Design review of an antibody Fv against a Chloroflexota glutaredoxin family protein

The starting design is an antibody Fv that sits across the strands and N-terminus of a glutaredoxin family protein from Chloroflexota, reaching a nearby helix. All structures and binding effects described here are computed, and none is measured.

Target sequence: MKPVEIYTKEGCPYTRGLKRKLEHDGLSYVTYDVLEDPTQMQEMLALNGQRREVPTIVWPGKGVKVGFHGT

Starting design: VH: QVQLVQSGAEVKETGESLNISCKVSGNNSTASWISWVRQMPGNGLEWMGRIVPGNSLTNYRPSFQGHVTISADKSTSTAYLQWRSLKASDTAMYYCARESKTFSKDIGVSYYFDIWGQGTMVTVSS VL: EIVMTQSPLTLPVTPGAPASISCRSSQSVVSGNGKPVLDWYLQKPGQSPQLLIYLTSKRASGVPDRFSGSGSGTDFTLKISRVEAEDVGVYYCMQSASDNDFGQGTRLEIK

Predicted complex (target, then binder):
């Protein structure tokens, strides 16, 4: 199973909530810090239609979602 | 231009350890996934596993789990495939490949191997 | 693990003629939105594999338009409208909906 990919930044509270939910659900995930790595920023922009918004979430086999609000 | 450059051919004996490498050169993303693919002599391609450099997440095909170790060094942009004790059946060509993704509203997210290394031939004699 | 079965295993073709390669999966290779996630790779003699088709039907950069992919569910097809000498090699389908599973390969030959 491919992991959930989370394009984010250090200290993002929405990412913290998303990680907790994924861990509770037993799903693997990886995070990318788009402010530390310009290449990760460019990948995020290509995936979400050039929006500088975090978190941008790649759900394997589903799609790209921008933002997370918990439940 | 991104390229995957693999270490050179290896001739080994059963029971020896081995570590082969795949260096990502050019303008590289630390988000790039690197997979290893085996091709035994006269046979097709087998996906062995992947690594996401930078956070050490690995995924293995179950038949390779415990038989090889996939690792990476983010500071050198290099992925590794390692055996602790080689078997004659490990004789094969080994490729690394970059796993990229794309998005389409109609299809969703898809992953594919867009860039391949040149291959590392490993020959294991008993 | 999804078993990918290609046919034929060897495909002799007269230059300029069309070619068709079938790939069948043991279970659906669709994403969560129901769309197929199937790639095609070509390994020319003595070379590394190269991507031809991703997302079932999209051509990779630099791939001539004589190559096309189609399919849905468990049945997929790669077509070459007019085979050229440079098309010789082994063609692999691969599913990437879960992990990655290759077909056994189809060796295309000029006769």

Binder residues are marked HC (heavy chain) or LC (light chain) and numbered sequentially along each chain; unmarked residues belong to the target.

HC Trp33 lies against target Lys2, Pro3 and Glu5, while CDR-H2 covers Val30. In CDR-H3, HC Glu99 forms a salt bridge with Lys2 and HC Lys101 forms one with Glu5, which also takes a hydrogen bond from HC Tyr111. The light chain reaches Met1, Lys2 and Gly61.

Round 1 changes HC Asn55 to Val, HC Ser100 to Leu and LC Ser31 to Ala, and is predicted to weaken binding. Originally HC Asn55 rests on Val30, LC Ser31 grazes Gly61 and HC Ser100 has no lasting contact. The variant cannot be placed reliably, so contacts offer no explanation. The starting design remains the incumbent.

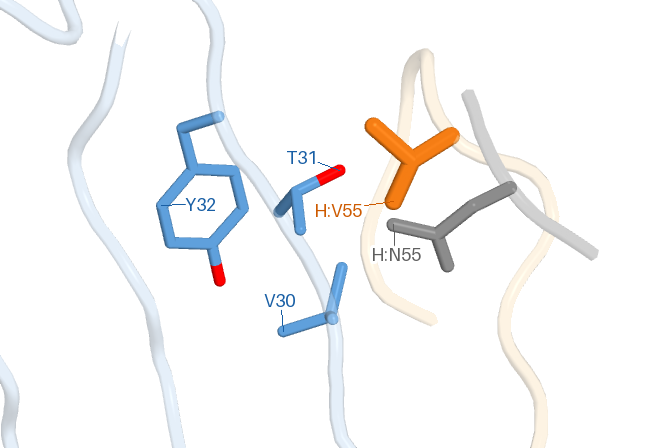
HC Asn55 to Val near target Val30 and Tyr32, with the old side chain gray, the new one orange and target residues blue. Only one of the repeated predictions is pictured each time, with dashes for its possible hydrogen bonds; only those that persist from model to model count as bonds in the text.

Round 2 changes HC Lys101 to Arg, HC Gly108 to Gln and LC Ser31 to Tyr. Predicted binding is improved, and this becomes the incumbent. The arginine keeps the Glu5 salt bridge and Tyr7 hydrogen bond. The other two positions previously only skimmed the target; now the glutamine hydrogen-bonds to the Gly61 backbone and the tyrosine lies against Pro60 and Gly61. Their longer reach may outweigh the contacts lost, including a backbone bond from LC Gly32 to Gly61, but no mutation is isolated.

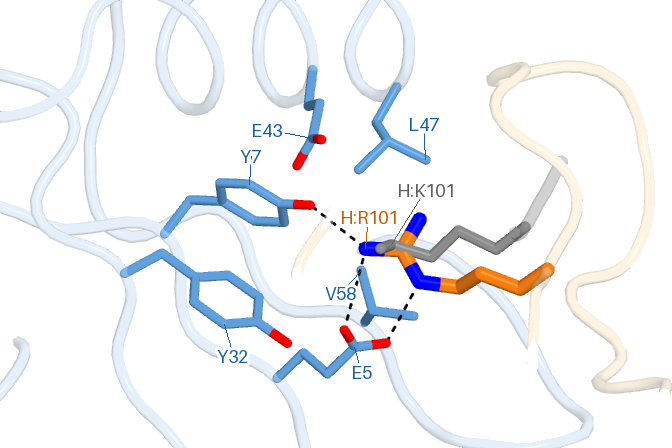
HC Lys101 to Arg among target Glu5, Tyr7, Glu43, Leu47 and Val58.

In round 3, HC Phe103 to Ile and LC Ala97 to Leu leave predicted binding essentially unchanged. The isoleucine retains the ring's contact with Leu47 on the helix but not with Glu43, and the leucine only brushes Lys2 and Gly61. The incumbent stays.

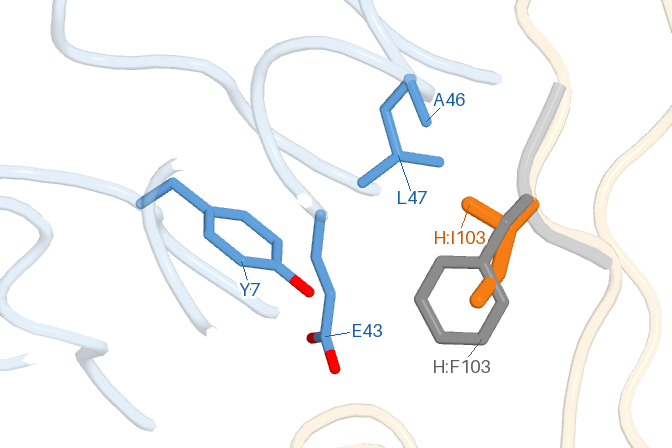
HC Phe103 to Ile beside target Glu43, Ala46 and Leu47.

Round 4 combines HC Asn59 to Leu, HC Glu99 to Arg and HC Phe103 to Tyr. The variant is predicted to bind far more weakly and is dropped. It has no dependable pose, but charge reversal is a plausible cause, since a positive side chain replaces the acidic partner of Lys2. The other mutations may contribute.

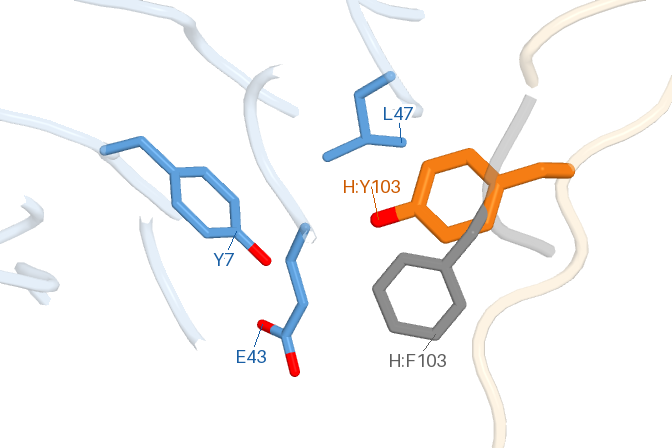
HC Phe103 to Tyr, overlaid on the earlier design's pose, with target Tyr7, Glu43 and Leu47.

Round 5 tries HC Asn55 to Val with HC Leu57 to Tyr and is about level by the score. Both positions keep touching Val30, with the valine adding Tyr32 and the tyrosine adding Ser28. The wider coverage brings no clear predicted gain, so the pair is not adopted.

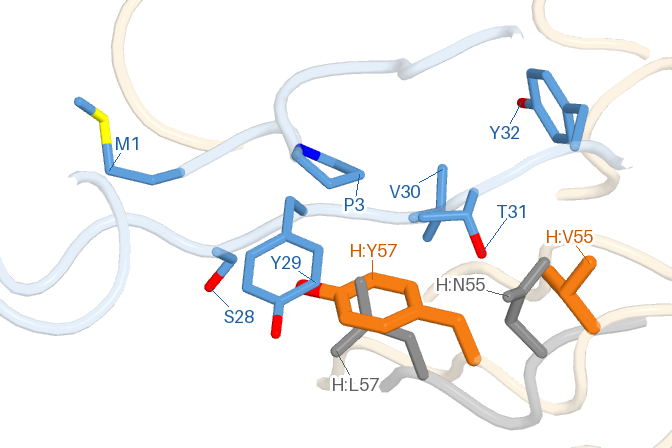
HC Leu57 to Tyr and HC Asn55 to Val along target Pro3, Ser28, Val30 and Tyr32.

Round 6 changes HC Ser29 to Tyr, HC Ser104 to Arg and HC Tyr111 to Thr, and predicted binding is reduced. Neither serine replacement finds a steady partner. HC Tyr111 spans Lys2, Glu5 and Pro60 and hydrogen-bonds to Glu5, whereas threonine reaches only Lys2. That shorter reach is a likely cost, and the incumbent stands.

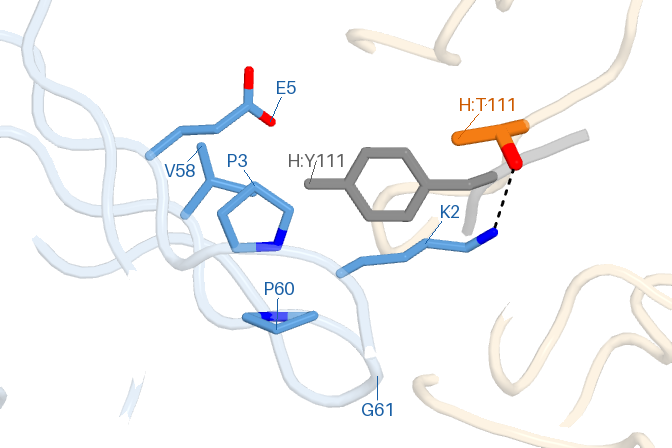
HC Tyr111 to Thr with target Lys2, Glu5 and Pro60.

With HC Tyr111 to Asn and LC Asp99 to Asn, round 7 is predicted to bind worse and is set aside. LC Asn99 preserves the bond to the Met1 backbone, but HC Asn111 touches only Lys2. HC Glu99 also loses its salt bridge and HC Arg101 its hold on Tyr7 and Val58, suggesting that the tyrosine ring helps organize its neighbors.

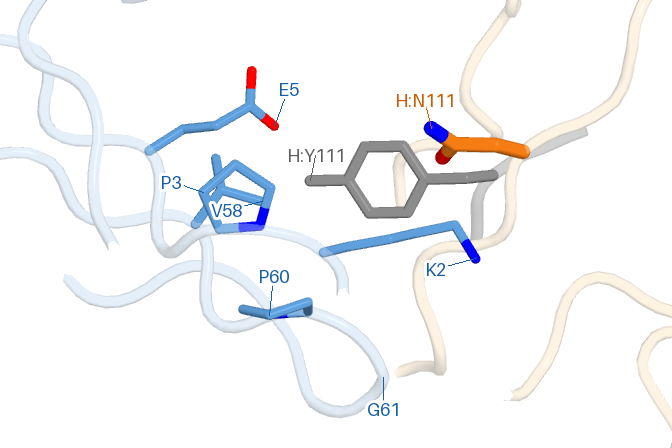
HC Tyr111 to Asn with target Lys2, Glu5, Val58 and Pro60.

Round 8 changes HC Asn55 to Val, HC Lys105 to Gln and HC Tyr111 to Gly, and is far inferior by the score. No reliable complex emerges, and the incumbent stays. Removing the tyrosine ring fits the previous two losses, although the mutations also replace side chains touching Val30 and Gly49.

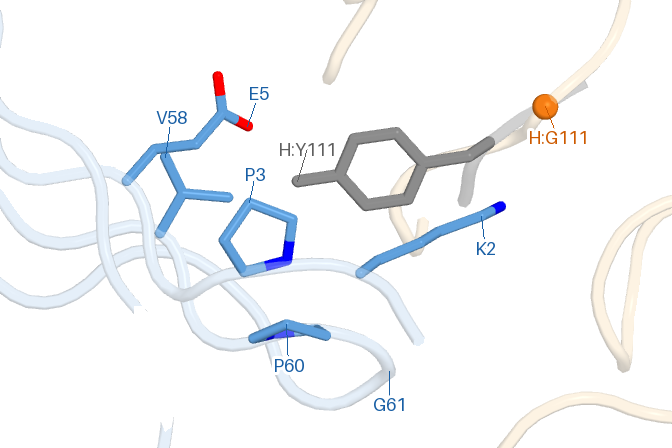
HC Tyr111 to Gly with target Lys2, Glu5 and Pro60.

Round 9 makes HC Trp33 to Asp, HC Phe103 to Leu and LC Asp99 to Tyr. The set is predicted to weaken binding greatly and is discarded. Its placement is uncertain, but aspartate would remove a broad surface from Lys2 and Pro3 and put negative charge near Glu5. Replacing the aspartate that bonds to Met1 may also matter.

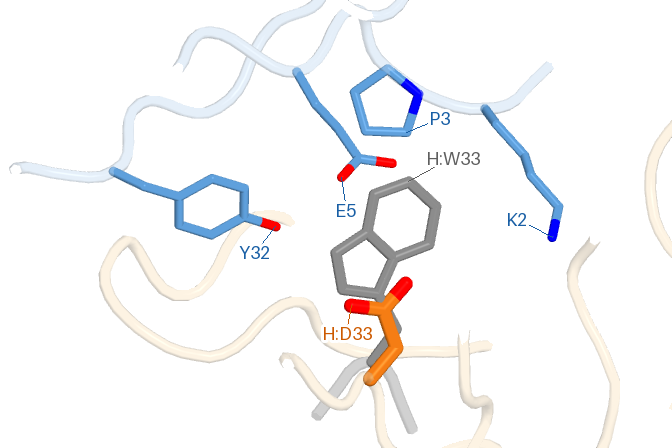
HC Trp33 to Asp facing target Lys2, Pro3, Glu5 and Tyr32.

Round 10 brings together HC Leu57 to Tyr, HC Phe103 to Ile and LC Ser98 to Thr. It is predicted to bind more tightly and becomes the incumbent. The tyrosine adds Ser28, the isoleucine only skims the helix, and LC Thr98 makes a backbone hydrogen bond with Lys2, which serine merely grazed. CDR-H1 gains bonds to Gln40 and Glu43, while the HC Glu99 salt bridge lapses. Both HC mutations appeared in neutral rounds, pointing tentatively to the threonine or the combination.

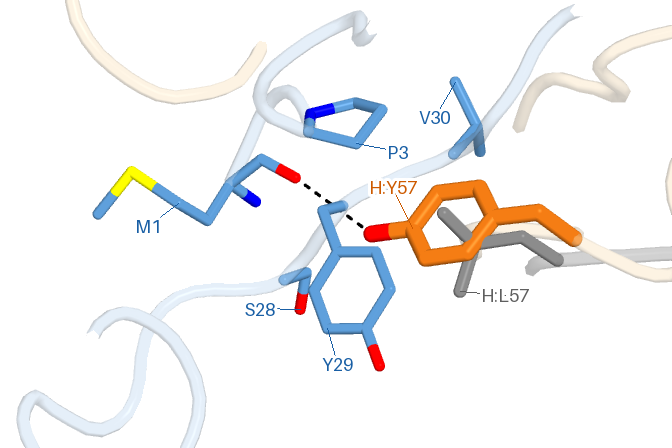
HC Leu57 to Tyr beside target Pro3, Ser28 and Val30.

In round 11, HC Asn55 to Val, HC Ser100 to Gly and HC Ile107 to Gly are predicted to strengthen binding, and all carry forward. The valine again extends from Val30 to Tyr32, a nonpolar match for both. The glycines make little or no contact, yet the HC Glu99 salt bridge returns and HC Arg101 settles against Leu47. They may let CDR-H3 seat better, though their effect cannot be separated from the valine's.

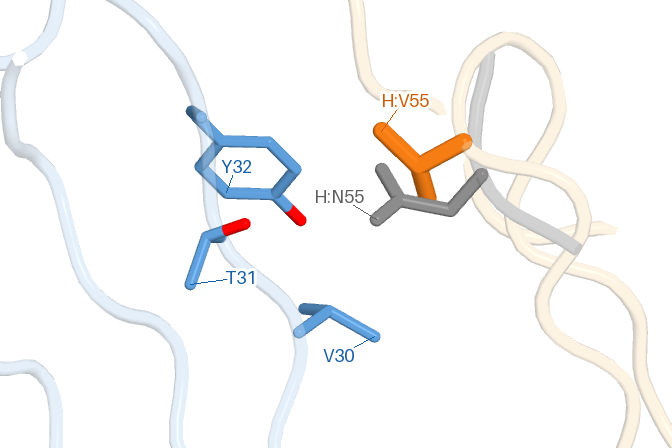
HC Asn55 to Val over target Val30, Thr31 and Tyr32.

Round 12 changes HC Gln108 to Gly and LC Asn100 to Asp. Predicted binding is sharply reduced, and the incumbent holds. The aspartate turns a hydrogen bond with Lys2 into a salt bridge, but the glutamine's bond to Gly61 disappears, as do the contacts of HC Val109 with Lys62. A loosened grip on that strand is a reasonable inference, although the added charge could carry its own cost.

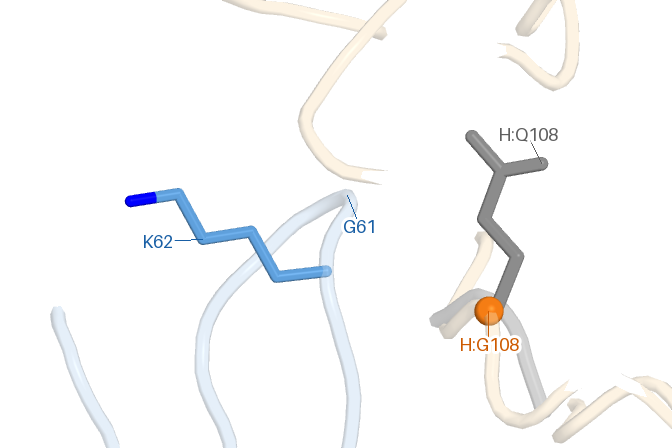
HC Gln108 to Gly next to target Gly61 and Lys62.

Round 13, HC Gly54 to Ala with LC Ala97 to Leu, is predicted to bind better and becomes the incumbent. The new methyl group meets Tyr32, where glycine had no stable contact, while the leucine again only brushes Lys2 and Gly61. HC Trp33 gains a hydrogen bond to Glu5, and HC Arg101 a salt bridge to Glu43. Filling space beside Tyr32 is the simplest explanation, but it is not tested alone.

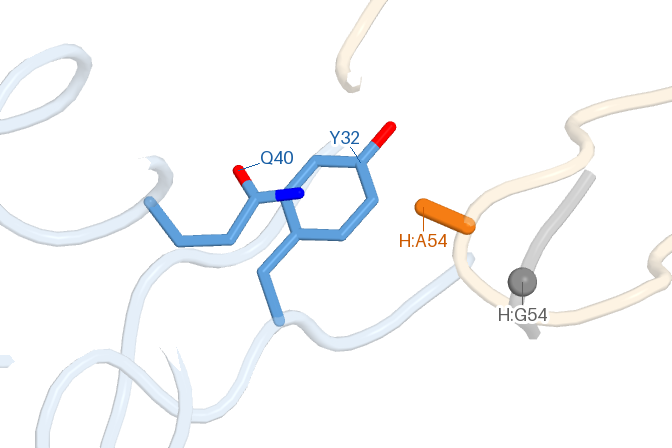
HC Gly54 to Ala near target Tyr32 and Gln40.

Round 14 changes LC Val37 to Ser and LC Lys58 to Asn, with little effect on predicted binding, and neither is kept. The valine's faint contact with Gly61 goes, and LC position 58 engages nothing either way. The two bonds just gained also vanish, so they may contribute little.

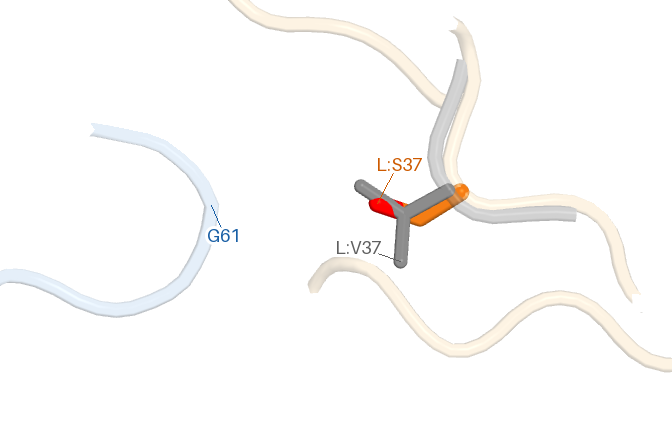
LC Val37 to Ser near target Gly61.

Round 15 tries HC Asn28 to Ser, HC Ser104 to Ala and LC Val37 to Ser, and is comparable by the score. None of the new side chains holds a target contact, consistent with peripheral positions. The incumbent is retained.

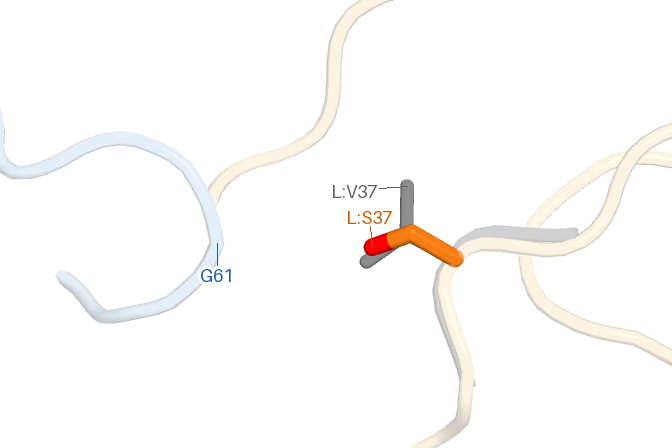
LC Val37 to Ser, shown with target Gly61.

The best design is the round 13 incumbent, carrying the mutations of rounds 2, 10, 11 and 13. It is predicted to bind far better than the start, and its interface is modelled with confidence.

Final design: VH: QVQLVQSGAEVKETGESLNISCKVSGNNSTASWISWVRQMPGNGLEWMGRIVPAVSYTNYRPSFQGHVTISADKSTSTAYLQWRSLKASDTAMYYCAREGRTISKDGQVSYYFDIWGQGTMVTVSS VL: EIVMTQSPLTLPVTPGAPASISCRSSQSVVYGNGKPVLDWYLQKPGQSPQLLIYLTSKRASGVPDRFSGSGSGTDFTLKISRVEAEDVGVYYCMQSLTDNDFGQGTRLEIK

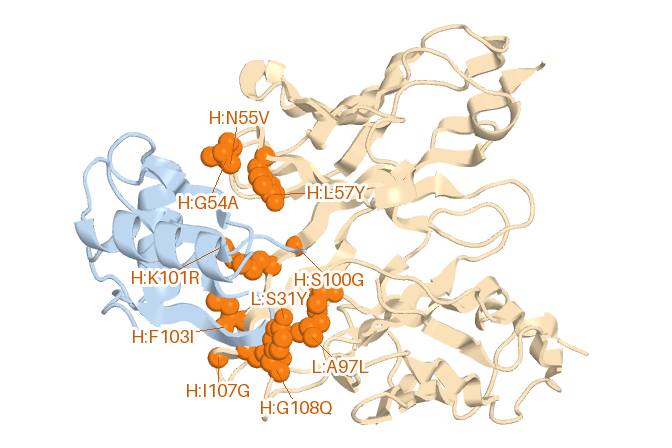
The final complex, with the target pale blue, the binder pale orange and side chains that differ from the start as orange spheres.

The predictions favor a binder that surrounds target Lys2 and Glu5, with aromatics at HC 33 and HC 111, an acid at HC 99 and a long basic side chain at HC 101. LC Thr98, LC Asp99 and LC Asn100 complete this site with hydrogen bonds to Met1 and Lys2. On one flank, the favored designs cover Val30 and Tyr32 with small nonpolar residues at HC 52, 54 and 55, and reach Ser28 with HC Tyr57. On the other, they hold Gly61 and Lys62 through HC Gln108, the HC Val109 backbone and LC Tyr31, with glycines at HC 100 and 107 possibly easing the fit.

The changes to avoid, each seen only alongside other mutations, are shrinking HC Tyr111, making HC Trp33 acidic, reversing the charge of HC Glu99, and removing the HC Gln108 side chain while making LC 100 acidic. An extra contact, even a salt bridge, does not by itself ensure tighter predicted binding.